# Substitutions in a minibinder against a peptidylprolyl isomerase

A tryptophan lines an aromatic pocket in the target, a eukaryotic peptidylprolyl isomerase. Enzymes of this kind interconvert the cis and trans forms of peptide bonds preceding proline.

Target sequence: MGVTVKSQQPGDGSTYPKPGDKVTMHYTGTLENGKKFDSSVDRGQPFAVTIGVGQVIKGWDEGVPQMSLGEKAKLTISGDYAYGDRGYPGLIPPNATLIFDVHLLSVNVRSTRQALNIADSTGKEGCLDCSNG

Starting minibinder, 63 residues: ESEEFLEDMAREFKEYNRENGIPRGPLPPTLEDIRAYKARDPEFFELLKESYLLVKAARRAKQ

Every structure and outcome here is computed, and none comes from measurement.

The binder has three helices. The loop after helix 1 crosses the pocket containing target Trp60. Helices 1 and 3 flank the target loop from Tyr88 to Leu91, while helix 2 lies against target Arg43. Each mutant is made from, and compared with, the reference: the best design so far.

## P28N

What happens when loop residue Pro28 becomes asparagine?

Predicted affinity is higher, and P28N enters the reference. Pro28 only grazes target Tyr88, and Asn28 has no lasting contact. Nearby, binder Pro26 gains packing against target Phe37 and Asp38 and takes over binder Leu27's backbone hydrogen bond to target Tyr83, though some packing on target Leu91 is lost. Removing a rigid ring may let the loop settle better.

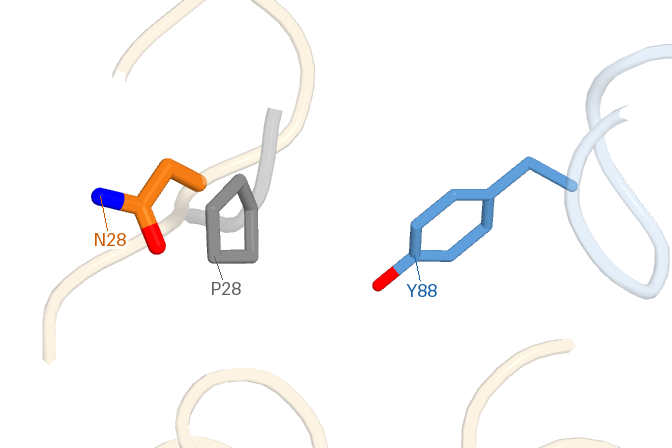
P28N beside target Tyr88, with the old side chain gray, the new one orange and the target blue. In every panel, a dashed line is a polar contact in that particular model; only those that persist from model to model count as bonds in the text.

## Y37N

How does asparagine fare in place of Tyr37 on helix 2?

The mutant ranks worse. Tyrosine hydrogen-bonds to target Asp38, Arg43 and the Ser39 backbone, and rests against Asp42 and Arg43. Asparagine merely brushes Asp42. Although polar, it is probably too short to reach the same partners.

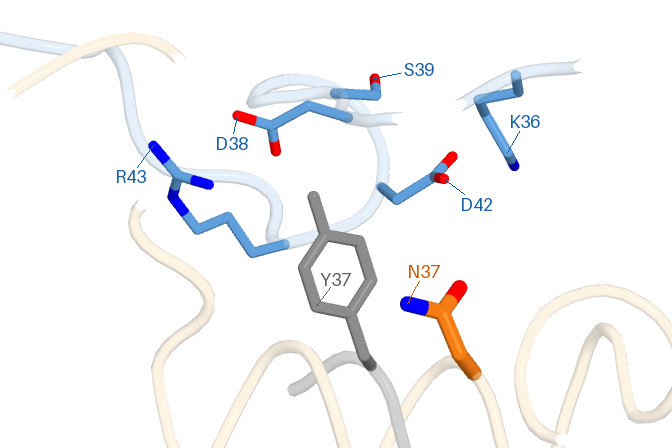
Y37N with target Asp38, Ser39, Asp42 and Arg43.

## F13M and P26S

What comes of pairing F13M on helix 1 with P26S in the loop?

Predicted affinity is far lower. Methionine keeps phenylalanine's contact with target Tyr88. Serine, however, gives up proline's packing in the target pocket, including Tyr27, Trp60 and Phe100, and binder Gly25 shifts its backbone hydrogen bond from target Ile57 to Gln55. An underfilled pocket is the likelier cause, but neither substitution is tested alone.

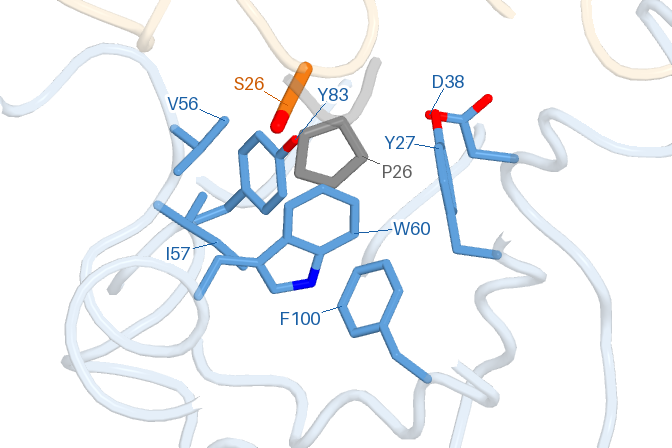
P26S among target Tyr27, Ile57, Trp60, Tyr83 and Phe100.

## L54V

Does it matter if Leu54 on helix 3 becomes valine?

It does: the mutant ranks worse. Both side chains lie against target Pro89, so the local contacts offer little explanation, although binder Ile22 loses touch with target Tyr83. Valine branches close to the backbone and may suit the helix less well.

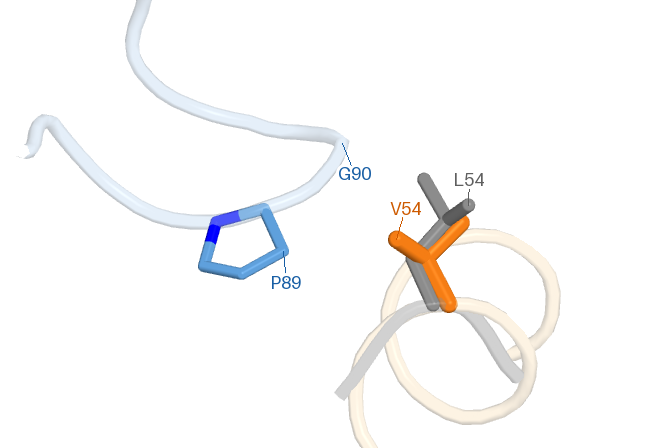
L54V next to target Pro89 and Gly90.

## L47E

What does glutamate do at position 47 on helix 3?

Predicted affinity is about the same, and the reference keeps leucine. Leu47 contacts target Lys35 and Leu91, whereas glutamate leaves Leu91 and adds a salt bridge to Lys35. The new charge pair may roughly offset the lost hydrophobic contact.

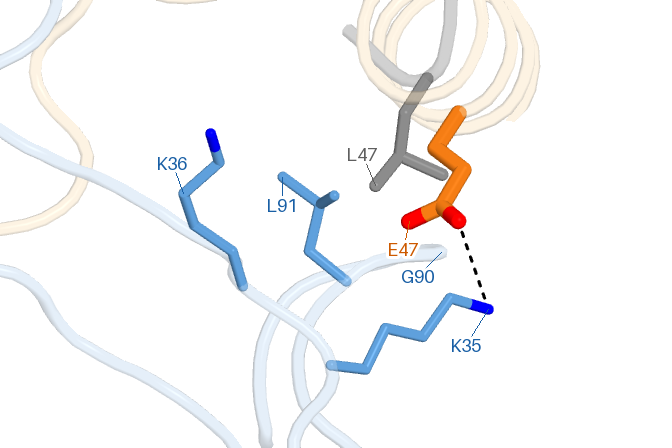
L47E with target Lys35 and Leu91.

## L27F

How does the loop respond to phenylalanine in place of Leu27?

Predicted affinity is lower. Leucine nestles among target Phe37, Asp38, Tyr83, Tyr88 and Ile92. Phenylalanine reaches target Leu91 but stops packing against Phe37, Tyr83 and Ile92, and binder Pro26 loses the contacts it gained with P28N. The flat, larger ring seems to fit this recess poorly.

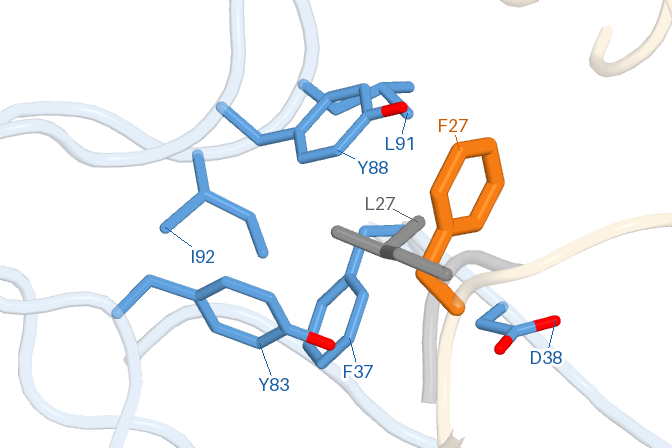
L27F among target Phe37, Tyr83, Tyr88, Leu91 and Ile92.

## D41P and S51N

What follows from D41P, just after helix 2, together with S51N on helix 3?

This mutant ranks far worse, and its position on the target cannot be modelled reliably. In the reference, Asp41 forms a salt bridge with target Lys36, while Ser51 hydrogen-bonds to the backbone of target Pro89. Proline could distort the turn, or asparagine could crowd the target loop, but there are no dependable new contacts to decide between them.

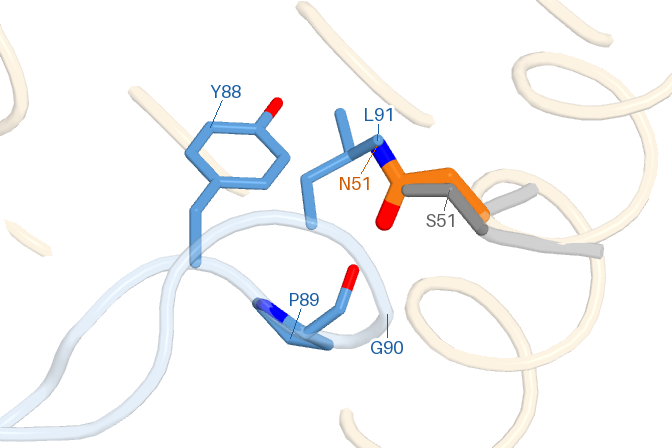
S51N beside target Tyr88, Pro89, Gly90 and Leu91.

## G25I

What if loop residue Gly25 acquires an isoleucine side chain?

Predicted affinity is much lower. Isoleucine adds packing against target Phe47, Val56 and Trp60, yet the backbone hydrogen bond to target Ile57 disappears. Glycine probably permits a close approach whose loss the extra hydrophobic contact cannot repay.

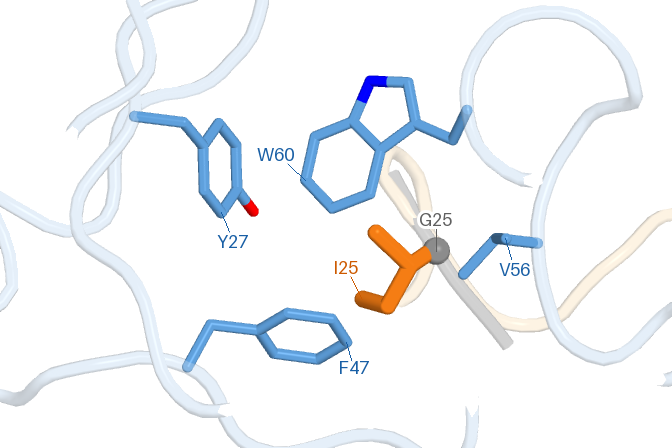
G25I with target Tyr27, Phe47, Val56 and Trp60.

## R40T

How does threonine compare with Arg40 on helix 2?

It ranks worse. Arginine lies along target Asp42 and Arg43 and hydrogen-bonds to the Asp42 backbone. Threonine scarcely reaches Asp42, so the loss of those interactions plausibly accounts for the result.

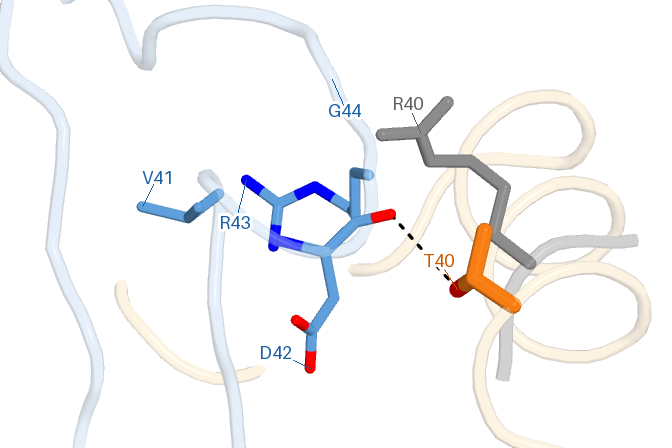
R40T near target Asp42, Arg43 and Gly44.

## R24L and R40I

Where does a mutant with R24L in the loop and R40I on helix 2 rank?

It is about level with the reference, which stays. Leu24 retains the backbone hydrogen bond to target Gln55 and adds packing there. Ile40, like threonine, loses arginine's hold on target Asp42 and Arg43. A gain at 24 may balance a loss at 40, or isoleucine may simply be better tolerated than threonine.

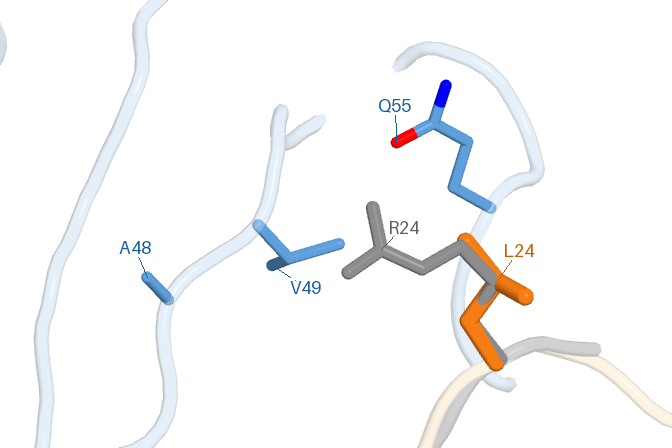
R24L with target Ala48, Val49 and Gln55.

## L54K

What is the effect of lysine at position 54 on helix 3?

Predicted affinity is essentially unchanged, so leucine remains. Lysine rests on target Pro89 as leucine does, presumably through its hydrocarbon stem. Taken with L54V, this suggests that reach or helix preference matters more here than overall hydrophobicity.

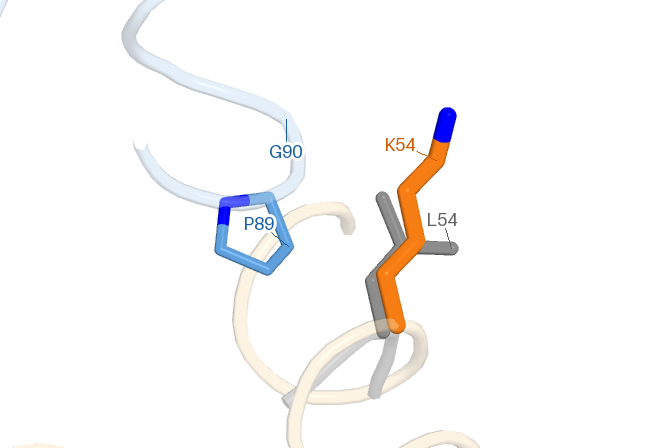
L54K next to target Pro89 and Gly90.

## Y16Q and L48F

How do Y16Q on helix 1 and L48F on helix 3 fare together?

The pair ranks far worse. Tyr16 covers target Tyr88 and Pro89, while glutamine keeps only Tyr88, and binder Asn17 and Ile22 also lose their packing on that ring. Position 48 trades a faint contact with target Leu91 for faint ones with target Phe37 and Asp38. Loosening around Tyr88 is a plausible cause, though either substitution could be responsible.

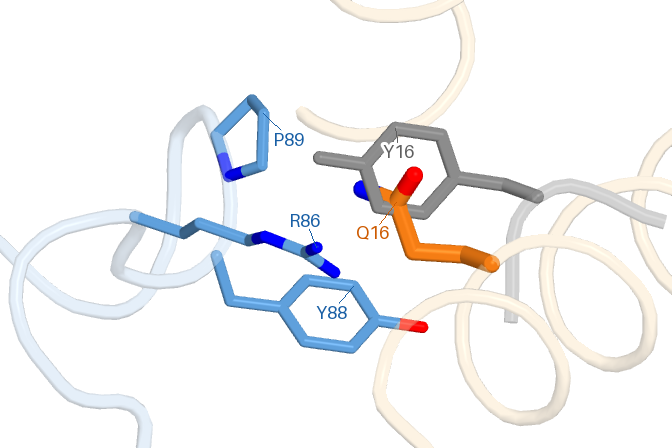
Y16Q with target Arg86, Tyr88 and Pro89.

## Y16M and P26F

What results when Y16M on helix 1 accompanies P26F in the loop?

The result is a far lower predicted affinity. Methionine keeps target Pro89 but loses Tyr88. Phenylalanine still occupies the Trp60 pocket, but the backbone hydrogen bonds from binder positions 24, 25 and 26 to target Gln55, Ile57 and Tyr83 all vanish. Its bulk may displace the loop, although the two substitutions' effects cannot be separated.

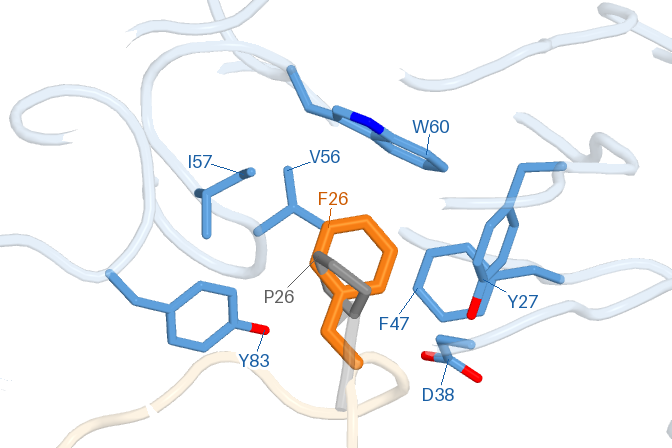
P26F among target Tyr27, Phe47, Val56, Ile57 and Trp60.

## D41S

What does serine do in place of Asp41, between helices 2 and 3?

The mutant ranks better and becomes the reference. Aspartate pairs with target Lys36 but also sits near the like charge of target Asp42. Serine gives up the salt bridge and instead touches and hydrogen-bonds to Asp42. Replacing repulsion with a hydrogen bond appears to be worth the trade.

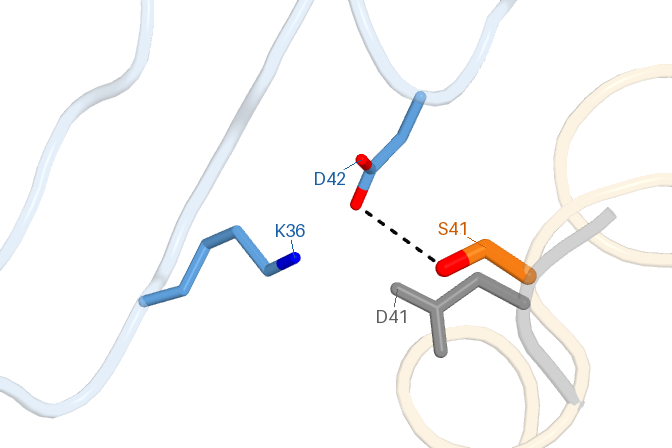
D41S with target Lys36 and Asp42.

## L27W

How does tryptophan fare at loop position 27?

Predicted affinity is far lower. Like phenylalanine, it contacts target Leu91 while losing leucine's packing on target Phe37, Tyr83 and Ile92. Binder Pro26 also loses both its packing and its hydrogen bond with Tyr83. The larger ring brings the larger penalty, which suggests limited room.

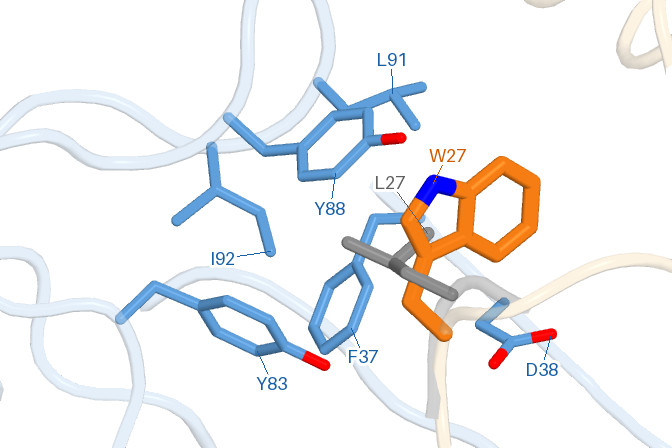
L27W among target Phe37, Tyr83, Tyr88, Leu91 and Ile92.

## R24E

What happens when glutamate reverses the charge of loop residue Arg24?

The mutant ranks worse. The backbone hydrogen bond to target Gln55 survives, but binder Pro26 loses packing on target Asp38 and Tyr83, and its hydrogen bond to Tyr83 passes back to binder Leu27. The loop may shift, though the contacts at 24 do not show why.

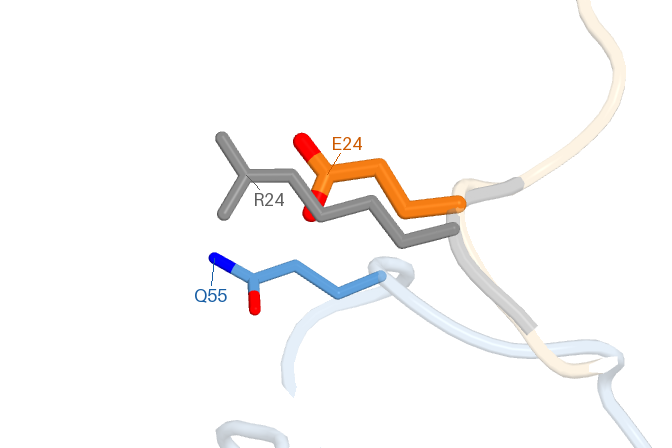
R24E beside target Gln55.

## F44S

Does serine in place of Phe44 on helix 3 alter the ranking?

Hardly at all, and the reference is retained. Packing on target Phe37 gives way to a hydrogen bond with target Asp42, while binder Ser41 loses its own bond to that residue. The gains and losses may roughly cancel.

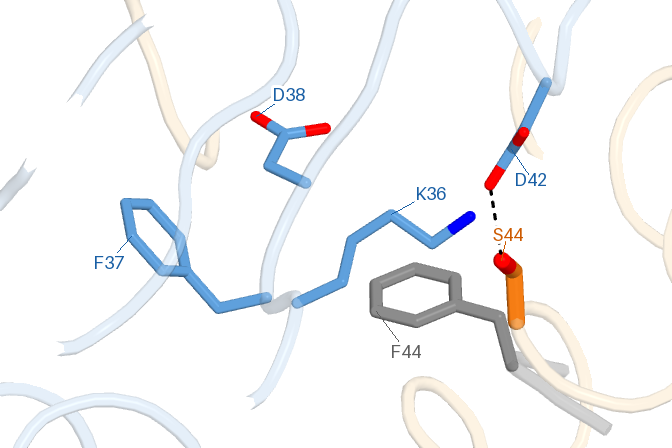
F44S with target Lys36, Phe37 and Asp42.

## I22S

What if loop residue Ile22 becomes serine?

Predicted affinity is much lower. Isoleucine leans on target Tyr88, whereas serine finds no stable partner. With no other contact changing, hydrophobic cover for this ring seems important, though isoleucine may also brace the binder's own loop.

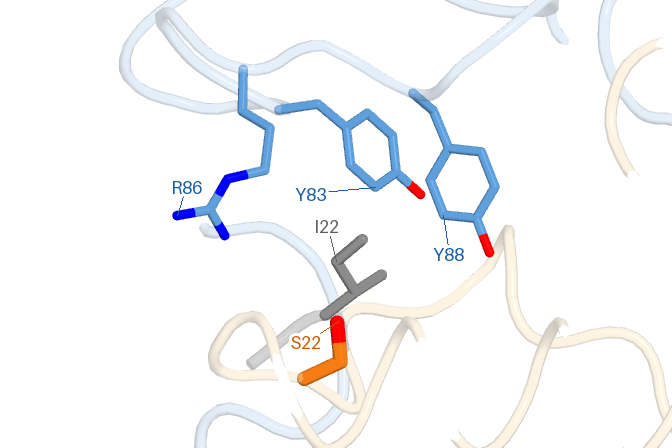
I22S near target Tyr83, Arg86 and Tyr88.

## L47V and K62R

How does the design rank with both L47V and K62R on helix 3?

It ranks better, and both substitutions are kept. Valine loses leucine's packing on target Lys35 and only skims target Leu91, while neither lysine nor arginine at 62 makes steady contact with the target. The contacts do not explain the gain, and neither substitution can be credited alone.

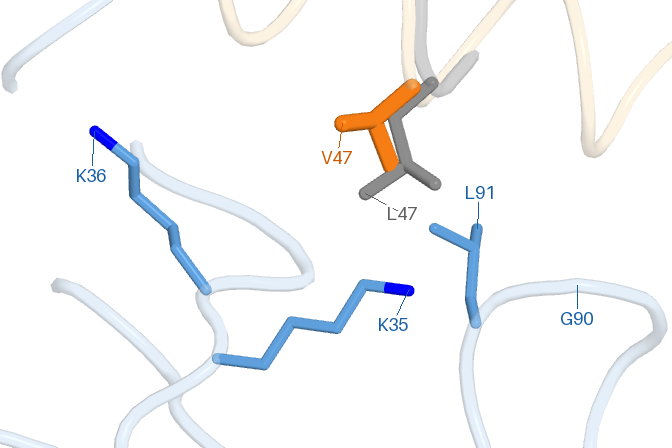
L47V with target Lys35 and Leu91.

## P28N, D41S, L47V and K62R together

The best design overall carries these four substitutions, and its predicted affinity is far higher than that of the starting design. Its interface is modelled with confidence.

Final sequence: ESEEFLEDMAREFKEYNRENGIPRGPLNPTLEDIRAYKARSPEFFEVLKESYLLVKAARRARQ

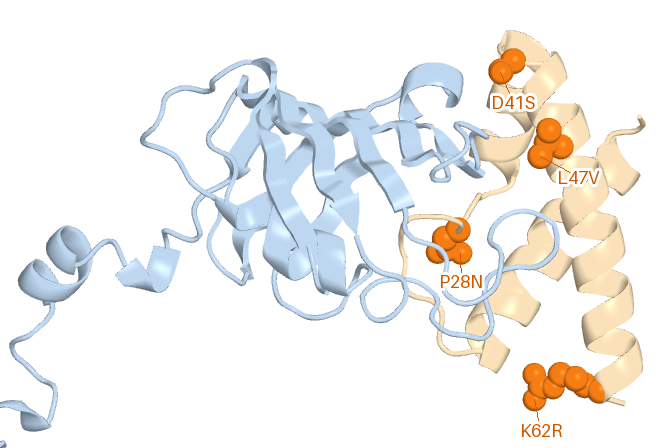
The final complex, with the target pale blue, the binder pale orange and side chains that differ from the start as orange spheres.

## What this target wants from a binder

The predictions favor a Gly25–Pro26–Leu27 segment at the target's Trp60 pocket. Glycine lies close, proline fills the aromatic cavity and leucine fits the adjoining recess, while the loop backbone hydrogen-bonds to target Gln55, Ile57, Tyr83 and Asp38. Asparagine is preferred to proline immediately afterward.

Around target Tyr88 and Pro89, the favored designs keep hydrophobic cover from binder Phe13, Tyr16 and Ile22, although only Ile22 is tested alone. Leucine or lysine serves at binder position 54. Facing target Asp42 and Arg43, the predictions favor long hydrogen-bonding side chains, Tyr37 and Arg40, with a small neutral serine at 41. Binder positions 44 and 47 are more permissive.

The predictions argue against added bulk at binder positions 25 and 27, short polar residues at 22, 37 and 40, negative charge at 24 and 41, and valine at 54. Replacing Pro26 also looks costly, though that evidence comes only from double mutants.